# Substitutions in a minibinder against a Lysobacter TonB domain protein

The target was a TonB C-terminal domain-containing protein from Lysobacter.

Target sequence: MRRACWVALLAVGMCTNAGAQEAAVGHDHGALTARYVAAVQQAILARWTRPASVVEGQRCRLEVRQLPGGAILSAQASADCEFDAAGRRSIETAVLKAQPLPYAGYEPVFSRYLILNFTARDPAP

Starting design, a 63-residue minibinder: NYLEEAKKILSPEEYKKFEKQLEVNYEWVKKYAPPESYENEFRETKKDLYEFYVLPKLREKNQ

Predicted starting complex, target first:
């Protein structure tokens, strides 16, 4: 099992259609949103079989459409994803294999449209 | 009718899954979506469920 990183830059906002609204939401929802995004990312990473062609430090942004309950309508690597074709397919497949994505307990912060940022990290020696 | 079309195309097991997902979607909309968005949310729900459950079966039948 390879873990994409846990690093750093919480600059991972869940983007729905209105990024400015994230800044206006109450603090309780902000913490729940952060836990939701982390849970979703960890569920996907648990199902990711990273190909050798994806090297340390490469970043990939995924655009995910889902239904309430966590079923996946689509998962696509964005055009700026640094992974090659095999890497893109592998992480898109991981999203499909991870369904249903986390939902119970996250309903107030659920989003039909997720923007997820992944960075490939090698495990520490 | 949308539900009648789905029932005609889907197997009983698939229709059960479709019906369950419809309930989850409506439950979410009623509890968490703003009331002014309900019409849009219900319309999007129907589109999404048709795309997810029904369209793949129609493609199979046309092969």
């Amino acid at each position: 099992m390879r873990r994409a990183c846990w690093v750093a830059l919480l600059a991972v906002g869940m983007c729905t259609n209105a990024g400015a609204q994230e800044a206006a939401v109450g603090h309780d929802h902000g913490a729940l949103t952060a836990r939701y995004v982390a849970a979703v990312q960890q569920a996907i990473l648990a199902r990711w079989t990273r190909p050798a062609s994806v090297v340390e430090g490469q970043r990939c942004r995924l655009e995910v459409r889902q239904l309430p309950g966590g079923a996946i309508l689509s998962a696509q690597a964005s055009a700026d994803c640094e992974f090659d074709a095999a890497g893109r397919r592998s992480i898109e497949t991981a999203v499909l294999k991870a369904q249903p994505l986390p939902y119970a307990g996250y309903e107030p912060v659920f989003s039909r449209y997720l923007i997820l940022n992944f960075t490939a990290r090698d495990p520490a020696p | 009718n949308y539900l009648e079309e789905a029932k005609k195309i889907l197997s009983p097991e698939e229709y059960k899954k479709f019906e369950k997902q419809l309930e989850v979607n409506y439950e979410w909309v009623k509890k968490y979506a703003p009331p002014e968005s309900y019409e849009n949310e219900f319309r999007e729900t129907k589109k999404d469920l048709y795309e997810f459950y029904v369209l793949p079966k129609l493609r199979e039948k046309n092969q």

All structures and binding outcomes here were computed predictions, and none was measured experimentally.

The binder sat on the target through helices 2 and 3. On helix 2, Gln21, Val24, Asn25 and Trp28 gathered around target Pro68. Trp28 also lay against target Tyr103 and Phe110 and hydrogen-bonded to the backbone of target Glu107, with binder Tyr32 alongside. On helix 3, Glu41, Thr45, Asp48 and Glu51 faced the target's Arg65 and Arg112, while Leu49 and Phe52 covered a nonpolar target patch including Leu67 and Leu73. This design was the first reference, the running best against which a variant was judged.

## Round 1: Leu49Glu

Binder Leu49, on helix 3, rested against target Leu67. Introduced into the binder, Leu49Glu severely compromised predicted affinity. The variant could not be placed reliably on the target, probably because burying a carboxylate against leucine costs hydration and offers no pairing in return.

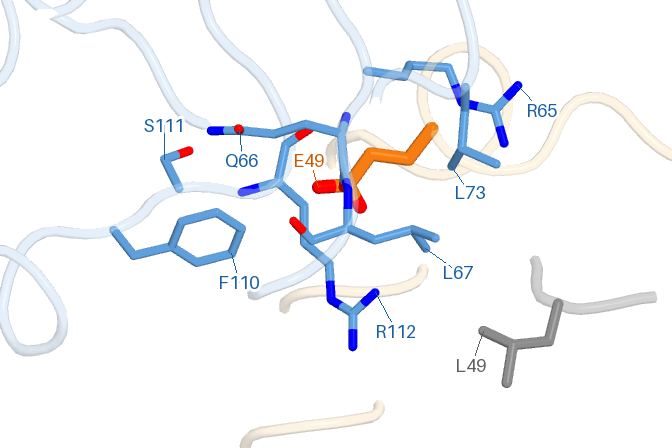
Leu49Glu laid onto the earlier pose, with the old side chain gray, the new one orange, and target residues including Leu67 and Leu73 blue. Only one of the repeated predictions is pictured each time, with dashes for its possible hydrogen bonds; the text counts only contacts that most of the models share.

## Round 2: Val29Ala

Binder Val29, on helix 2, only grazed target Arg112. The Val29Ala variant was dropped, as it was predicted to bind worse. No dependable pose emerged. So marginal a contact hardly explained this, though valine may have supported the binder's own packing.

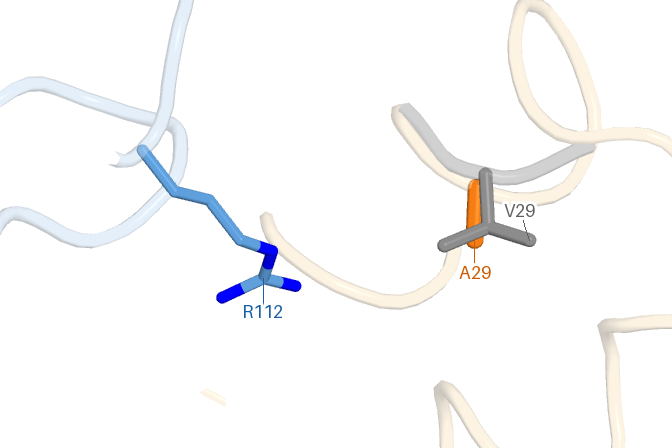
Val29Ala beside target Arg112.

## Round 3: Tyr32Met

Binder Tyr32, on helix 2, lay against Glu107 and Pro108 in a target helix. The computed outcome of Tyr32Met for target engagement was a large loss. The binding arrangement became uncertain, suggesting that a flexible chain could not replace a flat ring against proline.

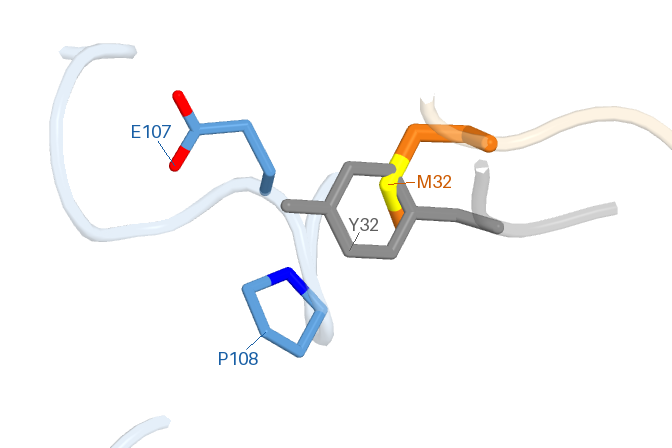
Tyr32Met with target Glu107 and Pro108.

## Round 4: Val24Glu

Binder Val24, on helix 2, touched Pro68 in a target loop. Introducing Val24Glu lowered predicted affinity. No trustworthy complex was obtained, and a charged group probably suited the nonpolar proline ring less well than valine had.

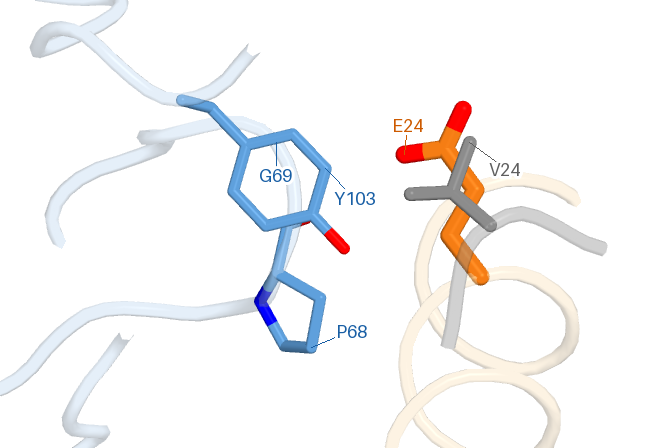
Val24Glu near target Pro68, Gly69 and Tyr103.

## Round 5: Glu51Asp

Binder Glu51, on helix 3, formed a salt bridge with target Arg65. The Glu51Asp variant bound worse in the prediction and was set aside. Its placement was unresolved. Aspartate kept the charge but was a methylene shorter, so reach may have mattered.

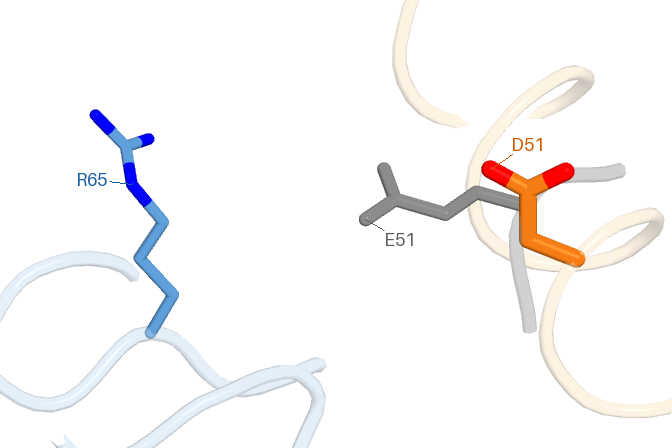
Glu51Asp with target Arg65.

## Round 6: Glu41Gly

Binder Glu41, on helix 3, paired its charge with Arg112 in a target loop. The modelled result of Glu41Gly was a steep loss of engagement. There was no reliable pose to inspect. Glycine removed the carboxylate and may also have loosened the helix.

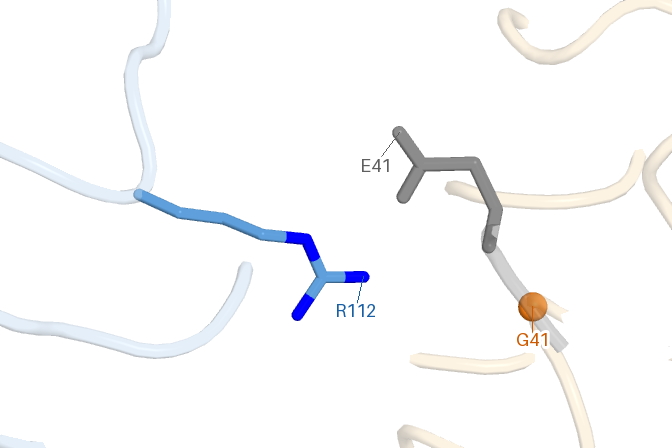
Glu41Gly beside target Arg112.

## Round 7: Gln21Glu

Binder Gln21, on helix 2, leaned on target Leu67 and hydrogen-bonded to the backbone of target Pro68. With Gln21Glu, predicted affinity fell sharply. The variant found no convincing position. Proline's backbone offers only a carbonyl acceptor, so losing the amide donor was the likely cause.

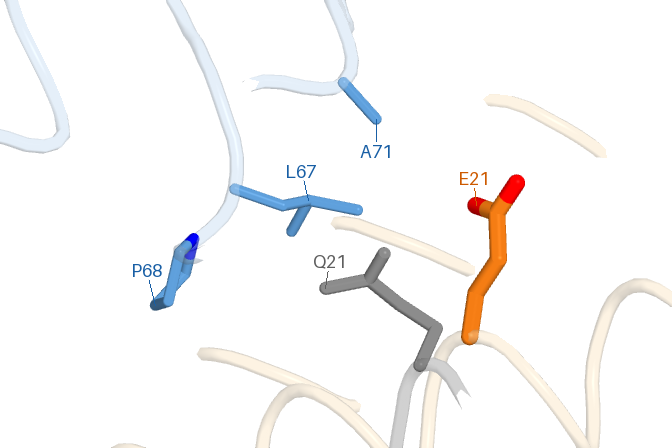
Gln21Glu with target Leu67, Pro68 and Ala71.

## Round 8: Glu41Asp

This substitution shortened binder Glu41, the salt-bridge partner of target Arg112. The Glu41Asp variant was dropped for weaker predicted binding. Its pose was uncertain. The loss was milder than with glycine, consistent with charge helping and glutamate's length helping further.

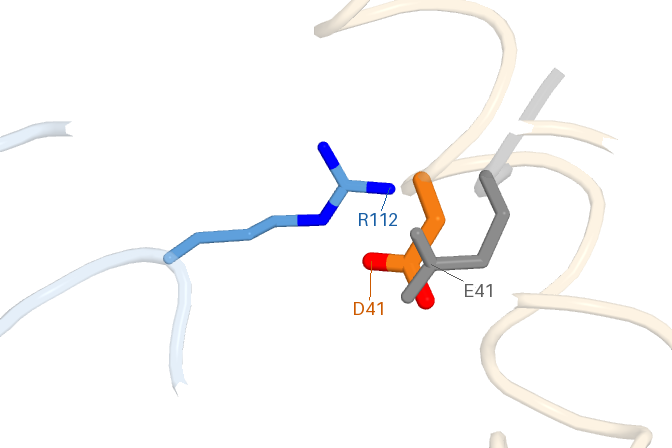
Glu41Asp beside target Arg112.

## Round 9: Asp48Asn

Binder Asp48, on helix 3, formed salt bridges with target Arg65 and Arg112 and touched target Leu67 and Leu73. The outcome of Asp48Asn was a loss in predicted engagement. No pose could be trusted. Asparagine is similar in size but neutral, which pointed to a need for charge between the arginines.

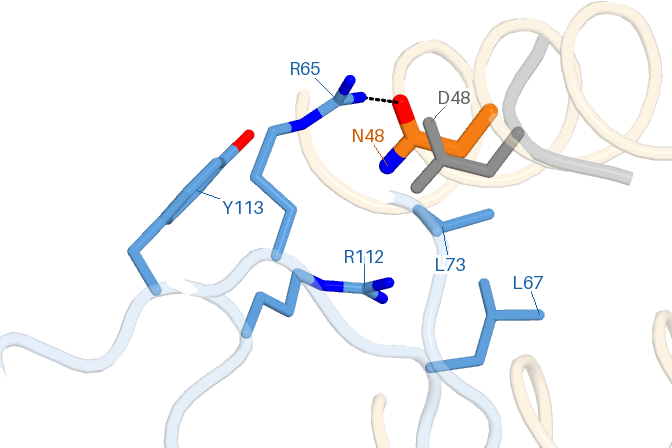
Asp48Asn among target Arg65, Leu67, Leu73 and Arg112.

## Round 10: Glu51Arg

This substitution reversed the charge of binder Glu51, which had paired with target Arg65. Placed in the binder, Glu51Arg reduced computed affinity. The complex was poorly defined, perhaps through repulsion between arginines. Together with Glu51Asp, this suggested a preference for a long acidic side chain.

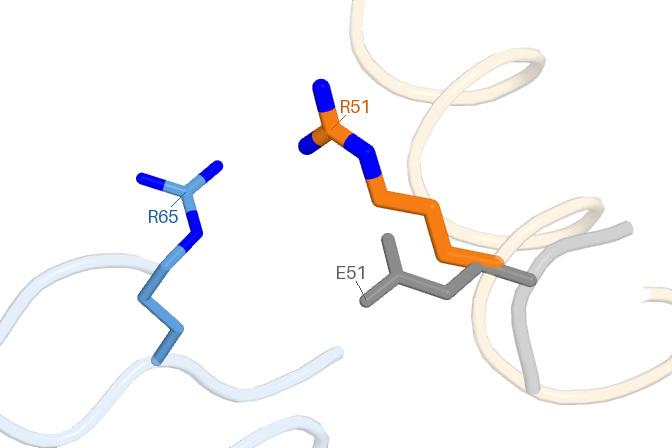
Glu51Arg with target Arg65.

## Round 11: Asp48His

Histidine replaced binder Asp48, which had bridged target Arg65 and Arg112. The Asp48His variant was expected to bind worse, so the starting design remained the reference. No clear docking emerged. A mostly neutral ring probably could not supply the charge pairing, much as with asparagine.

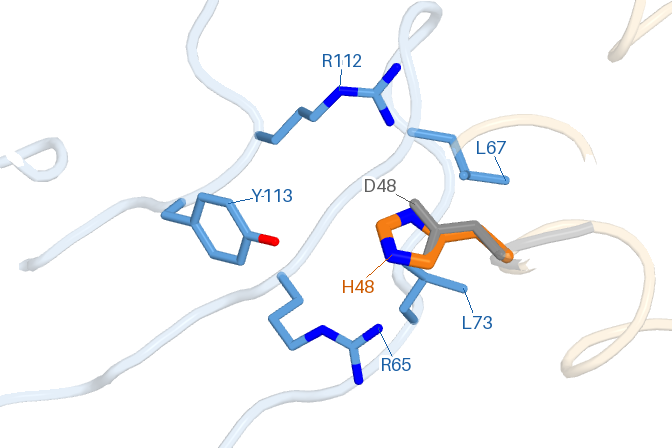
Asp48His laid onto the earlier pose, near target Arg65, Leu67, Leu73 and Arg112.

## Round 12: Tyr53Met

Binder Tyr53, on helix 3, made no persistent contact with the target. The predicted outcome of Tyr53Met for engagement was a large improvement, and the variant became the reference.

Met53 had no lasting target contact either, but other contacts shifted. Binder Thr45 traded its hydrogen bond to target Arg112 for packing against that residue and target Pro68, while binder Asp48 and Leu49 stopped packing on target Leu67. The benefit was presumably indirect, perhaps from a change in how the binder's helices settled together.

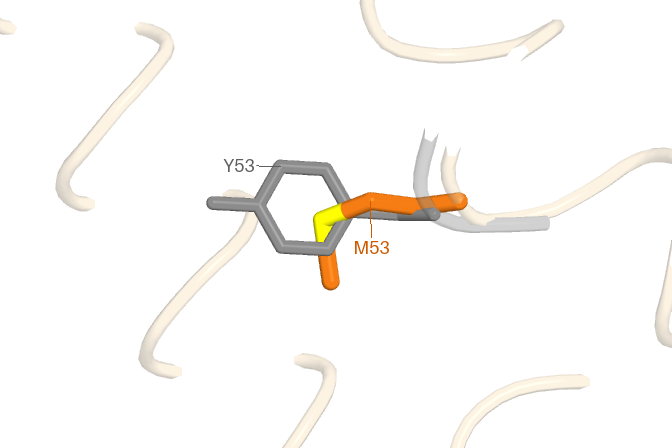
Tyr53Met, with no target residue near enough to draw.

## Round 13: Phe52Lys

In the reference now carrying Met53, binder Phe52 on helix 3 rested on target Leu73. Adding Phe52Lys gave a much lower predicted affinity. The binder no longer had a well-defined position, probably because lysine brought a charge to a nonpolar patch.

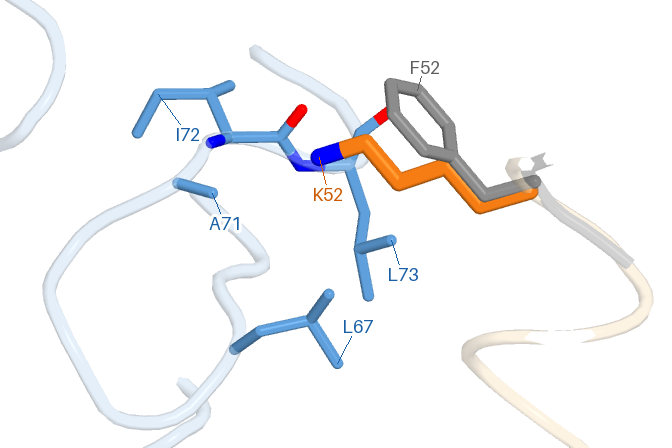
Phe52Lys laid onto the earlier pose, with target Leu67, Ala71, Ile72 and Leu73.

## Round 14: Phe52Leu

Leucine replaced the same binder Phe52 that lay against target Leu73. The Phe52Leu variant was a keeper, predicted to bind better, and Tyr53Met/Phe52Leu became the reference.

Leu52 only brushed target Leu67, Ala71 and Ile72, but binder Leu49 regained its packing on target Leu67. A smaller side chain that stayed nonpolar, unlike lysine, may have let its neighbour settle against the target.

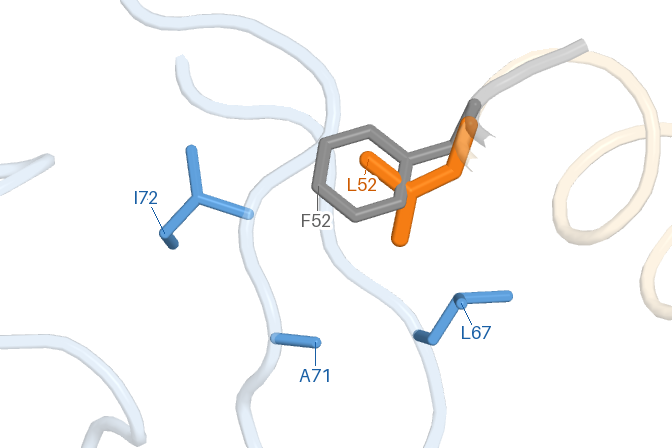
Phe52Leu, with the old binder laid onto the new pose, near target Leu67, Ala71 and Ile72.

## Round 15: Phe42Met

Binder Phe42, on helix 3, had no consistent contact with the target. The computed effect of Phe42Met on engagement was a heavy loss. Met42 made no such contact either, yet binder Thr45 left target Pro68 and binder Asp48 lost its salt bridge to target Arg112. The ring may have braced the helix from within the binder.

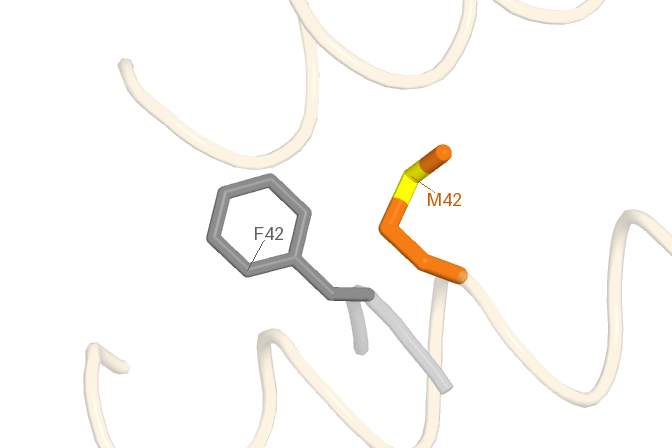
Phe42Met, with no target residue close enough to show.

## Round 16: Thr45Ser

Binder Thr45, on helix 3, sat against target Pro68. Introduced into the reference, Thr45Ser weakened predicted affinity. Ser45 held no stable target contact, although binder Asp48 gained packing on target Leu67. Serine kept the hydroxyl, so threonine's methyl group had probably provided the fit against proline.

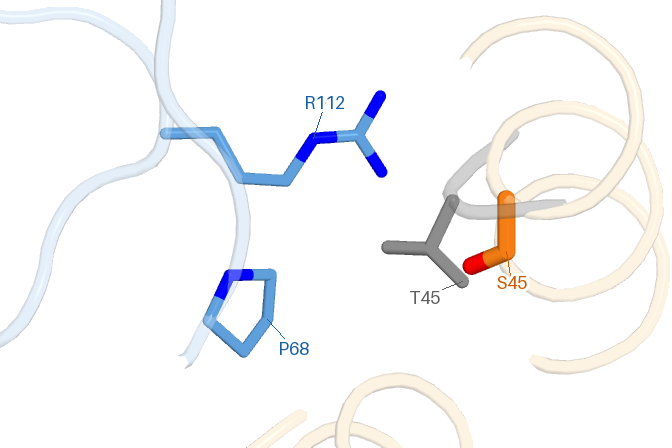
Thr45Ser with target Pro68 and Arg112.

## Round 17: Glu44Gln

Binder Glu44, on helix 3, made only glancing contact with target Arg112. The Glu44Gln variant was dropped, with far worse modelled binding. Gln44 had no regular target partner, and binder Thr45 lost its packing on target Pro68. Longer-range attraction to the arginine may have mattered, but the direct contact did not explain so large an effect.

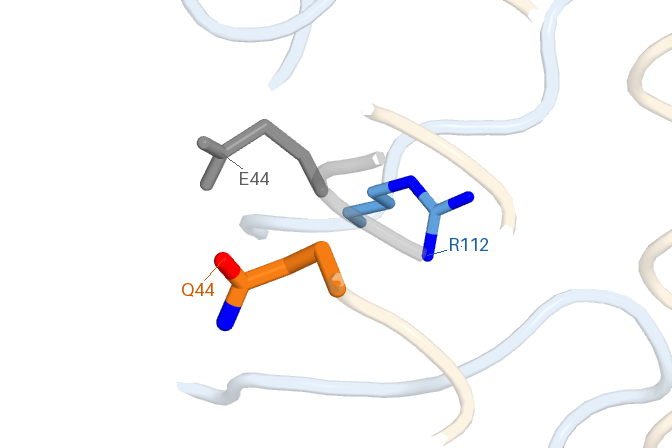
Glu44Gln beside target Arg112.

## Round 18: Asp48Ser

In the reference, binder Asp48 paired with target Arg65 and Arg112 and touched target Leu73. The outcome of Asp48Ser was a large loss in predicted engagement. Ser48 kept the Leu73 contact without the salt bridges. Binder Val24 gained packing on target Tyr103, while binder Thr45 came off target Pro68. As with asparagine and histidine, the missing charge was the likely cause.

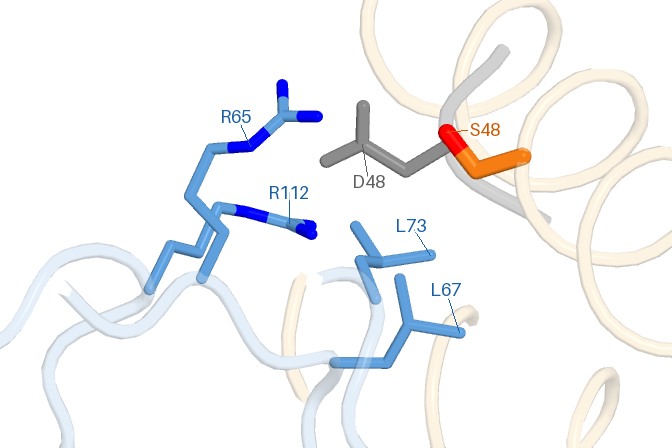
Asp48Ser among target Arg65, Leu67, Leu73 and Arg112.

## Round 19: Gln21Met

Binder Gln21 still lay on target Leu67 and hydrogen-bonded to the backbone of target Pro68. Introducing Gln21Met greatly reduced predicted affinity. Met21 merely skimmed target Leu67 and Ala71. Binder Thr45 also lost target Pro68, and binder Asp48 lost its bridge to target Arg112. Like glutamate, methionine lacked a side-chain donor, suggesting that the hydrogen bond helped align the wider interface.

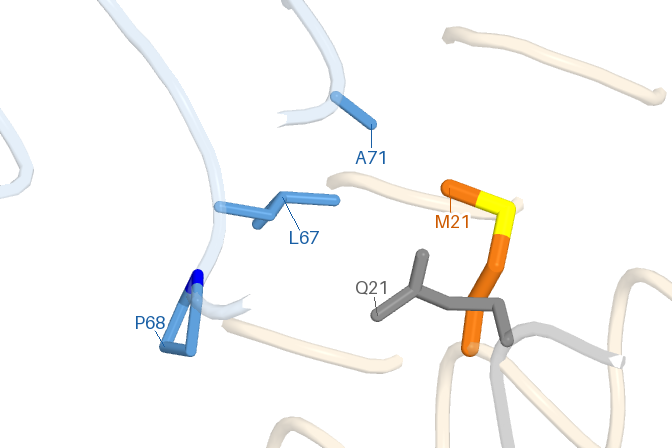
Gln21Met with target Leu67, Pro68 and Ala71.

## The final design

The best design was Tyr53Met/Phe52Leu. It had a confidently modelled interface and was predicted to bind far better than the start.

Final sequence: NYLEEAKKILSPEEYKKFEKQLEVNYEWVKKYAPPESYENEFRETKKDLYELMVLPKLREKNQ

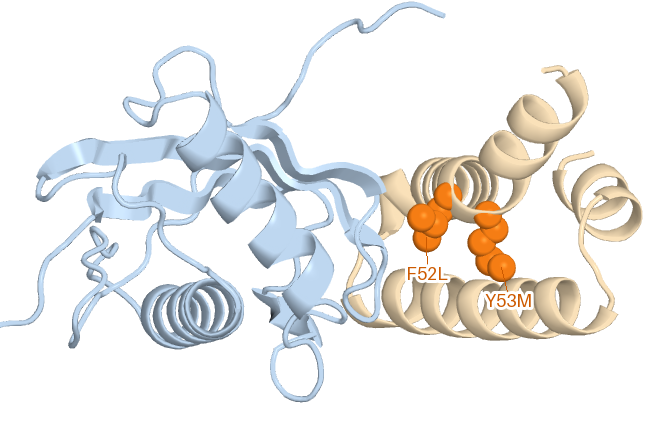
The whole final complex, with the target pale blue, the binder pale orange, and the Tyr53Met/Phe52Leu side chains as orange spheres.

## What this target wants from a binder

On binder helix 2, the predictions favored a close fit around target Pro68, with an amide donor at position 21 for the backbone carbonyl and a nonpolar side chain at 24. An aromatic ring at 32 suited target Glu107 and Pro108. Binder Asn25 and Trp28 also remained in the interface, but neither was varied.

On binder helix 3, they favored acids facing target Arg65 and Arg112: glutamate at 41, 44 and 51, and aspartate at 48. Threonine at 45 suited target Pro68, and leucine at 49 suited target Leu67. The predicted gains came from methionine at 53 and leucine at 52, smaller nonpolar residues that seemed to act through their neighbours' contacts.

Trimming was not generally favored, since binder Val29Ala and Phe42Met both lowered predicted binding at sites with little or no target contact. The predictions also argued against neutralizing, reversing or shortening the acids, removing the donor at binder position 21, and placing charge against the target's nonpolar surface from binder positions 24, 49 or 52.